Target, a DUF86 domain-containing protein from Caldicellulosiruptor: MNEKYLEIVQKINELTSTMSEAFDHIMNVQIPQLRFEDSFYLLNDIIEAFFSISSALRVVQDEFDIESLQNTGNEFQERLSELLQMYKQPEAEKLLAKYQNEIMPVYEKWQRHLLSTINRYQA

Starting design, a minibinder of 67 residues: MKELIEELEKFLKKKEKEGKLSAREALRIVRFLIENFDLDEEEAKELKNFAFDFLLEYIIDYMKKFR

Here is the predicted structure of the unmutated complex.
Amino acid sequence: MNEKYLEIVQKINELTSTMSEAFDHIMNVQIPQLRFEDSFYLLNDIIEAFFSISSALRVVQDEFDIESLQNTGNEFQERLSELLQMYKQPEAEKLLAKYQNEIMPVYEKWQRHLLSTINRYQA
Amino acid sequence: MKELIEELEKFLKKKEKEGKLSAREALRIVRFLIENFDLDEEEAKELKNFAFDFLLEYIIDYMKKFR
């Protein structure tokens, strides 16, 4: 394992931690306070982090479980696209339900898969 | 206000063309305009709404490219 790989793993861990904190803030603070524009901007930070991780993974794409991780990532991306459409007419109850019932399950599945893949390669 | 919205749109399209458009960049431009032109609360809201609509369409299109 070389130093470049370790840097990429550290970057991925930092980004996913930030994404998790951002989701919590959106669901527990911003949407309940009807701060939809603020939550939209934080959602954009989450999306940028997701694509940064995707780009970093291409650097180390010798991973043996690439298809499965891509499928999980695609599911997360599809739910994010649906969520973005809801921001055209934001409603607190509908947004909160979308985040809690659809976004978080697919995000947590992708996150667990991603981290398991990275740690398995090092082990 | 029409002139400022046109300038904001010009900047956002430039950043989009360069592949550098982000929510943070859009907000930075809006804040710069509000402060340099001493915009009142309603004028500032108008610029913020335009940037929001622009970003929403941009991000939706961007997400479609990475499927």

The site was a helical surface where target residues F40, Y41, I47, F51, L80, L84 and Y87 formed a largely hydrophobic patch, accompanied by the polar or charged E37, N44, D45, Q77 and K88. The binder engaged it through A23, R24 and L27 on helix 2, and through F52, L55, L56, I59, I60, Y62, M63 and F66 on helix 3. None of these binders was made or assayed; all structures and binding effects are predictions.

In round 1, L55M+I59H was predicted to weaken binding greatly relative to the starting design, which remained the incumbent. On helix 3, L55 had rested against target F40 and Y41, and I59 against target I47 and L84. The variant could not be placed reliably on the target. A polar histidine may have suited this greasy surface poorly, although its effect was not separated from that of the methionine.

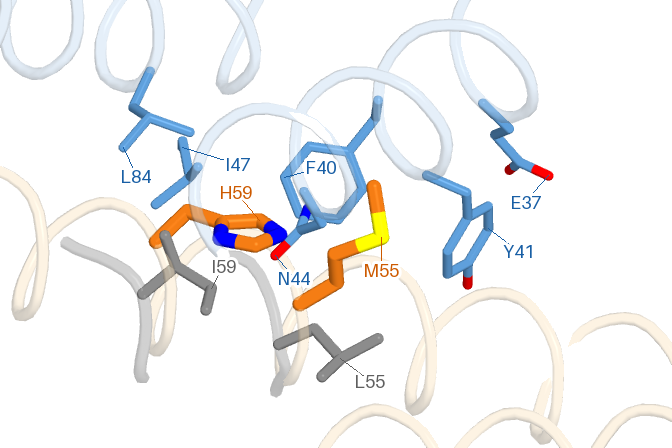
L55M+I59H laid onto the incumbent's pose near target F40, Y41, I47 and L84, with old side chains gray, new ones orange and target residues blue. Only one of the repeated predictions is pictured each time, with dashes for its possible hydrogen bonds; the text follows the consensus of the predictions, so the two can differ.

Round 2 introduced R24H+L27N on helix 2 and was predicted to impair binding severely. R24 had formed a salt bridge with target D45, while L27 lay against target Y41. No dependable complex emerged. The shorter, mostly neutral histidine probably could not sustain the bridge, and asparagine would offer the tyrosine ring less nonpolar surface.

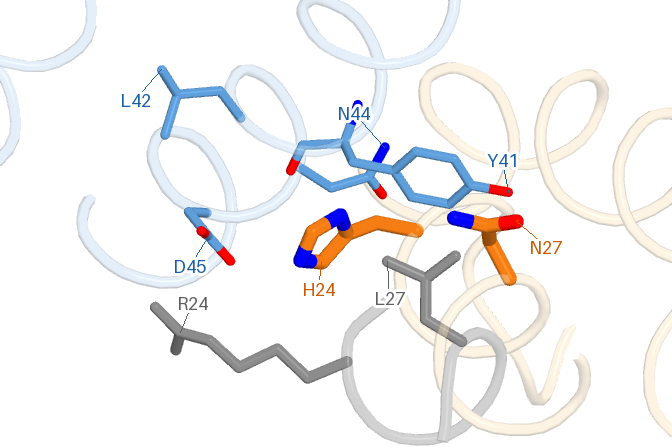
R24H+L27N laid onto the incumbent's pose, beside target Y41 and D45.

I60V, in round 3, was predicted to weaken binding sharply. I60 on helix 3 had contacted target L84, and with valine the binding mode became uncertain. Only one carbon was removed, which suggests that the reach of this side chain mattered.

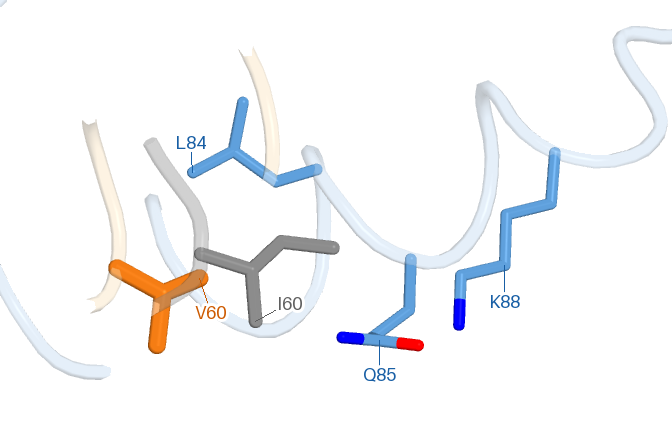
I60V with target L84, Q85 and K88.

In round 4, L27F+F52Y left predicted binding about the same and was not retained. F27 met target Y41 as leucine had. Y52 preserved the contacts with target E37, F40 and Y87 and added a hydrogen bond to the backbone of that tyrosine. Elsewhere, binder I59 gained target F40 and binder L55 lost target Y41, so the packing shifted without net benefit.

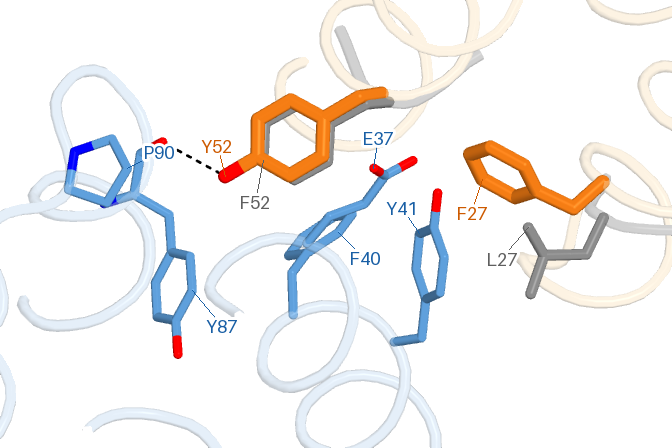
L27F+F52Y with target E37, F40, Y41 and Y87.

Round 5 tried I60W, which was predicted to impair binding greatly. The model gave no reliable arrangement, so the fate of the contact with target L84 was unknown. Since valine had also fared badly, this position appeared to need a close steric fit as well as hydrophobicity.

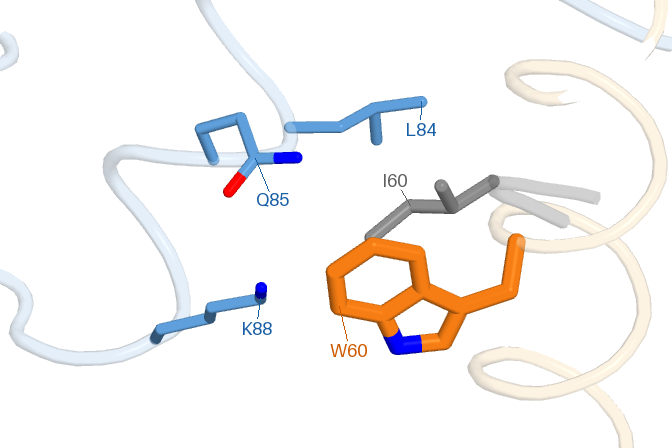
I60W with target L84, Q85 and K88.

L55V+Y62F, in round 6, made little difference to predicted binding, and the incumbent stood. On helix 3, V55 still touched target F40 but no longer Y41, and F62 kept the contact with target F51, suggesting that the tyrosine hydroxyl was dispensable. Binder R24 also gained packing against target D45.

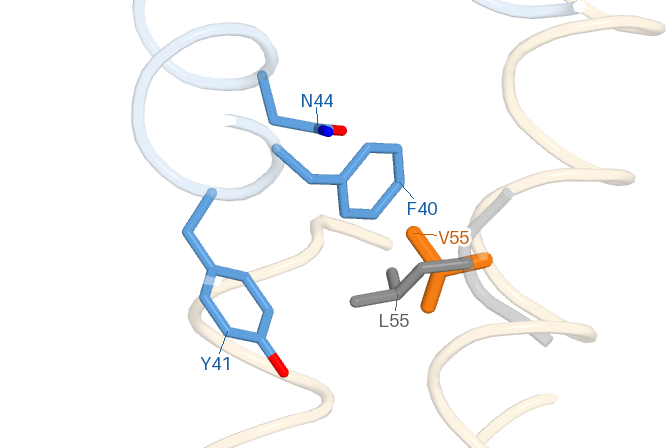
L55V with target F40, Y41 and N44.

For round 7, L27I+A51G was predicted to weaken binding drastically, and the variant lacked a well-defined placement. L27 had contacted target Y41, whereas A51 on helix 3 had no consistent target partner. Glycine may have destabilized that helix, or the β-branched isoleucine may have fitted the tyrosine poorly; the pair did not distinguish these explanations.

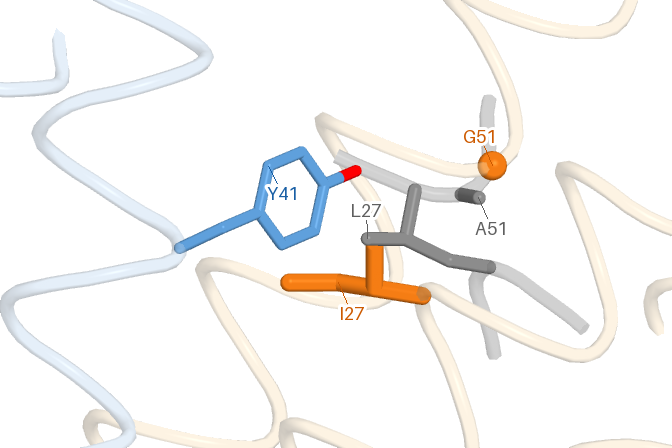
L27I+A51G laid onto the incumbent's pose, with target Y41.

The round 8 replacement, L55F, was predicted to impair binding severely. Leucine had fitted against target F40 and Y41, but phenylalanine yielded no trustworthy complex. Given the earlier tolerance of valine, the space beside these two rings was perhaps too tight for a third.

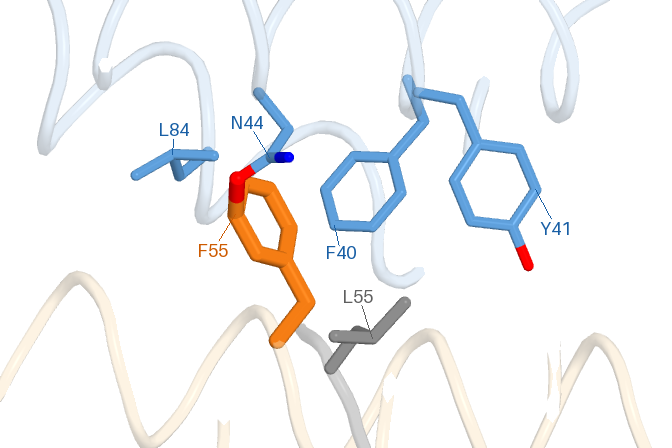
L55F with target F40, Y41, N44 and L84.

In round 9, N49E+I59F was predicted to leave binding essentially unchanged and was set aside. Binder position 49, on helix 3, only grazed target E37 with either side chain. F59 kept target I47 and exchanged target L84 for N44 and E48, so this position seemed able to accommodate a larger hydrophobic group.

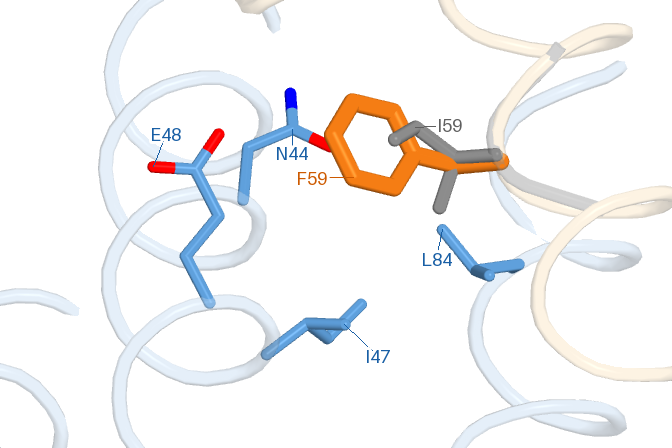
I59F with target N44, I47, E48 and L84.

Round 10 combined L56Q+R67E and was predicted to weaken binding greatly. L56 on helix 3 had nestled among target F40, L84, Y87 and K88, while the terminal R67 only brushed target Q77 and S81. The variant's pose was unresolved. A polar amide in that hydrophobic cluster was a plausible cause, though the charge reversal could have contributed.

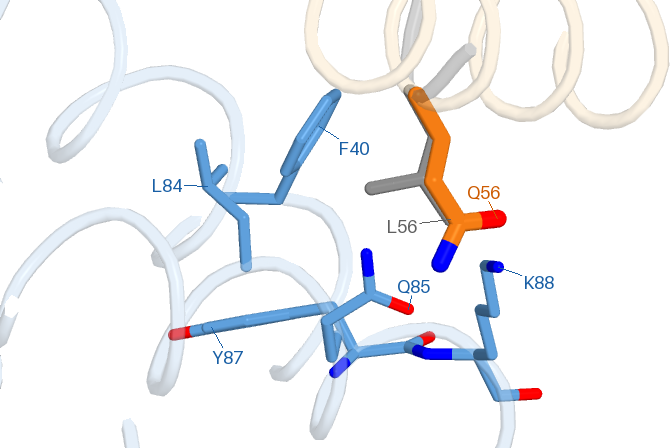
L56Q laid onto the incumbent's pose, among target F40, L84, Y87 and K88.

A23S+N49R, in round 11, was predicted to improve binding and became the incumbent. On helix 2, S23 stayed against target Y41 and formed a hydrogen bond to target N44, which alanine had simply touched. R49 had no persistent target contact, losing the marginal one with E37. The hydrogen bond may explain the gain, but neither replacement was examined alone.

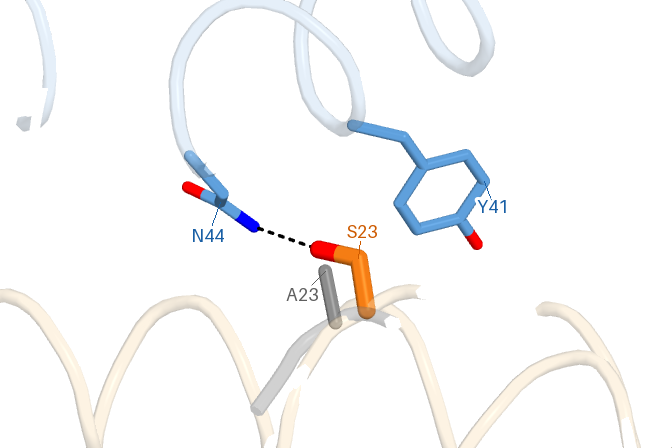
A23S with target Y41 and N44.

In round 12, L55A was predicted to impair binding severely relative to the new incumbent. No reliable pose was found, and a methyl group presumably covered too little of target F40. Together with the valine and phenylalanine variants, this pointed to a medium-sized aliphatic side chain at binder position 55.

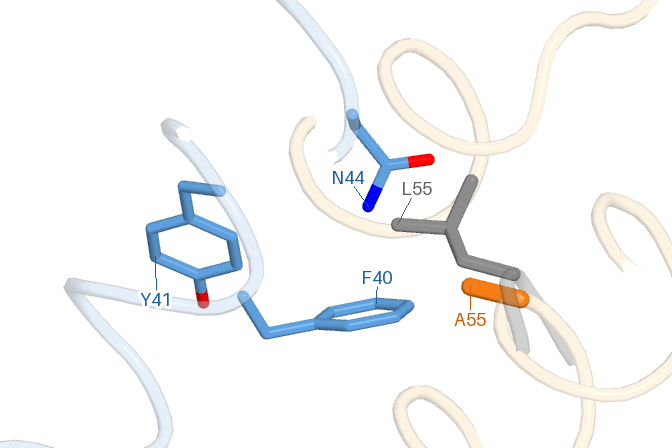
L55A with target F40, Y41 and N44.

With S23N+F52M, round 13 was predicted to weaken binding sharply, leaving the complex ill defined. S23 had contacted target Y41 and hydrogen-bonded to target N44, and F52 had lain against target E37, F40 and Y87. Methionine may have been a poor substitute for the flat ring, or asparagine may have lacked the geometry to replace serine.

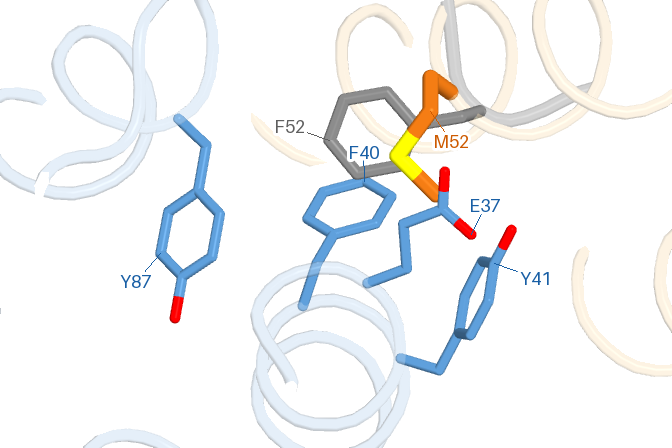
F52M laid onto the incumbent's pose, near target E37, F40 and Y87.

S22T, in round 14, had no appreciable effect on predicted binding and was not carried forward. Serine at this binder loop position had no steady partner, and threonine made only glancing contact with target E48, consistent with a place at the rim of the interface.

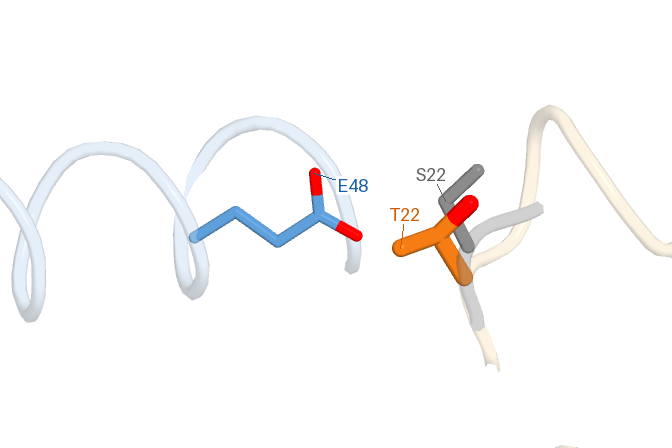
S22T with target E48.

Round 15 examined L56F, which was predicted to impair binding greatly. The variant could not be positioned with confidence. Phenylalanine preserved hydrophobicity, so its rigid bulk probably did not fit where leucine had sat among target F40, L84, Y87 and K88.

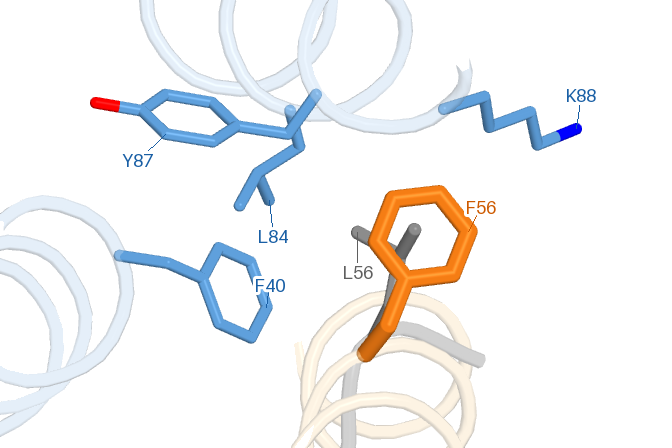
L56F with target F40, L84, Y87 and K88.

In round 16, F66N was predicted to strengthen binding, and it joined A23S+N49R in the incumbent. Near the end of helix 3, N66 touched target F51 and made a backbone hydrogen bond to target Q77, just as F66 had in the preceding incumbent. The salt bridge from binder R24 to target D45, seen in the starting design, reappeared. The unchanged local contacts did not explain the gain.

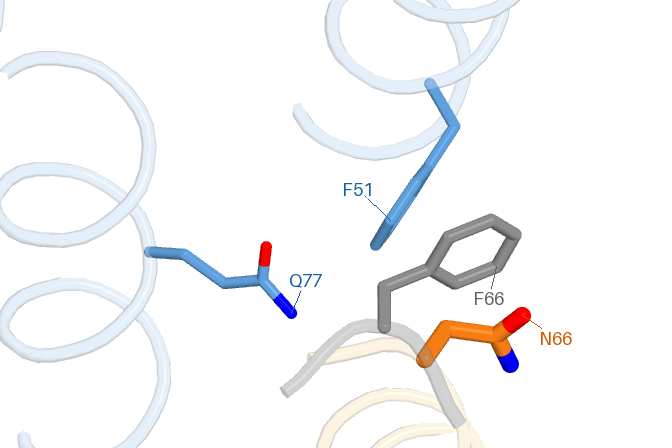
F66N with target F51 and Q77.

L56E, in round 17, was predicted to weaken binding drastically, and no credible pose remained. Although target K88 offered a nearby positive charge, burying a carboxylate against target F40, L84 and Y87 was probably too costly. All three variants at binder position 56 were consistent with a need for both the shape and the nonpolar character of leucine.

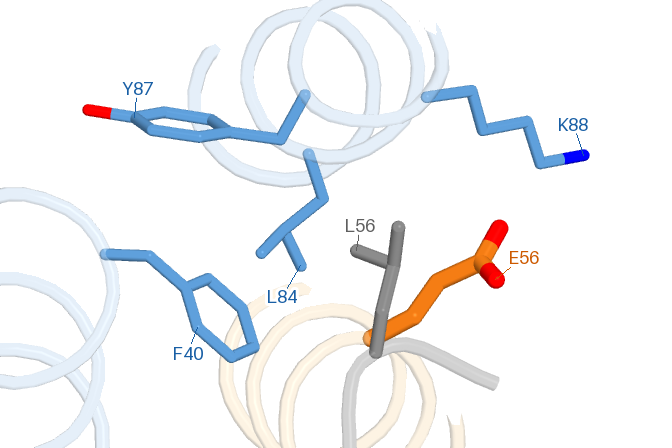
L56E laid onto the incumbent's pose, among target F40, L84, Y87 and K88.

In round 18, S23V+I59M was predicted to improve binding and was adopted. V23 gave up the hydrogen bond to target N44 and packed against both that residue and target Y41. Whereas the incumbent's I59 touched target N44 and L84, M59 also reached target F40 and I47, perhaps because its flexible chain followed the surface better. Elsewhere, binder E57 gained a salt bridge with target K88, I60 reached target Q85 and M63 reached target I47, while L55 lost target Y41. The benefit could not be assigned to either replacement alone.

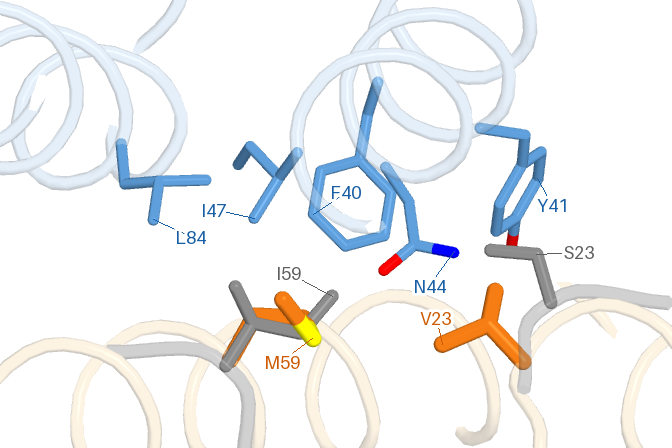
S23V+I59M with target F40, Y41, N44, I47 and L84.

The best design overall carried A23V+N49R+I59M+F66N and was predicted to bind far better than the start, with a confidently modelled interface. Its sequence was: MKELIEELEKFLKKKEKEGKLSVREALRIVRFLIENFDLDEEEAKELKRFAFDFLLEYMIDYMKKNR

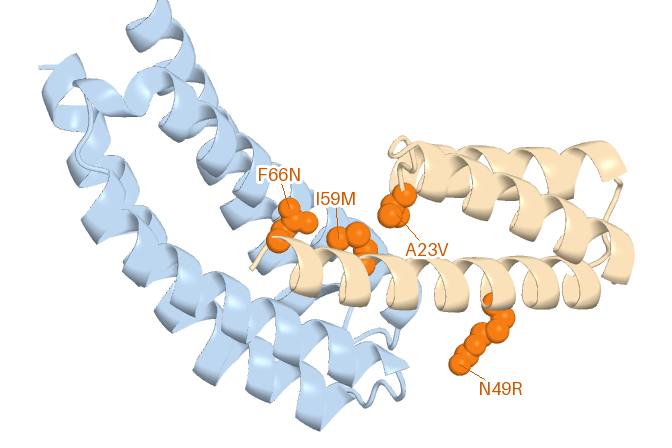
The final complex, with the target pale blue, the binder pale orange and side chains that differ from the start shown as orange spheres.

The predictions favored a closely fitted hydrophobic face on binder helix 3. It comprised an aromatic ring at 52 against target F40 and Y87, a medium aliphatic residue at 55 against target F40, leucine at 56 among target F40, L84 and Y87, and isoleucine at 60 against target L84. Position 59 accepted several hydrophobic shapes, with methionine in the best design. M63 and an aromatic residue at 62 covered target F51, while asparagine was preferred to phenylalanine at 66.

On binder helix 2, the favored designs placed a compact residue such as valine or serine at 23 beside target Y41 and N44, with leucine at 27, where phenylalanine was also tolerated. In the final model, binder R24, E57 and R67 formed salt bridges with target D45, K88 and E78, respectively, although none was probed alone. The predictions argued most directly against alanine or phenylalanine at 55, added bulk or negative charge at 56, and valine or tryptophan at 60. Paired replacements also cautioned against histidine at 24 or 59, asparagine at 23 or 27, isoleucine at 27, glycine at 51, methionine at 52 or 55, and glutamine at 56, though their individual costs remained unknown.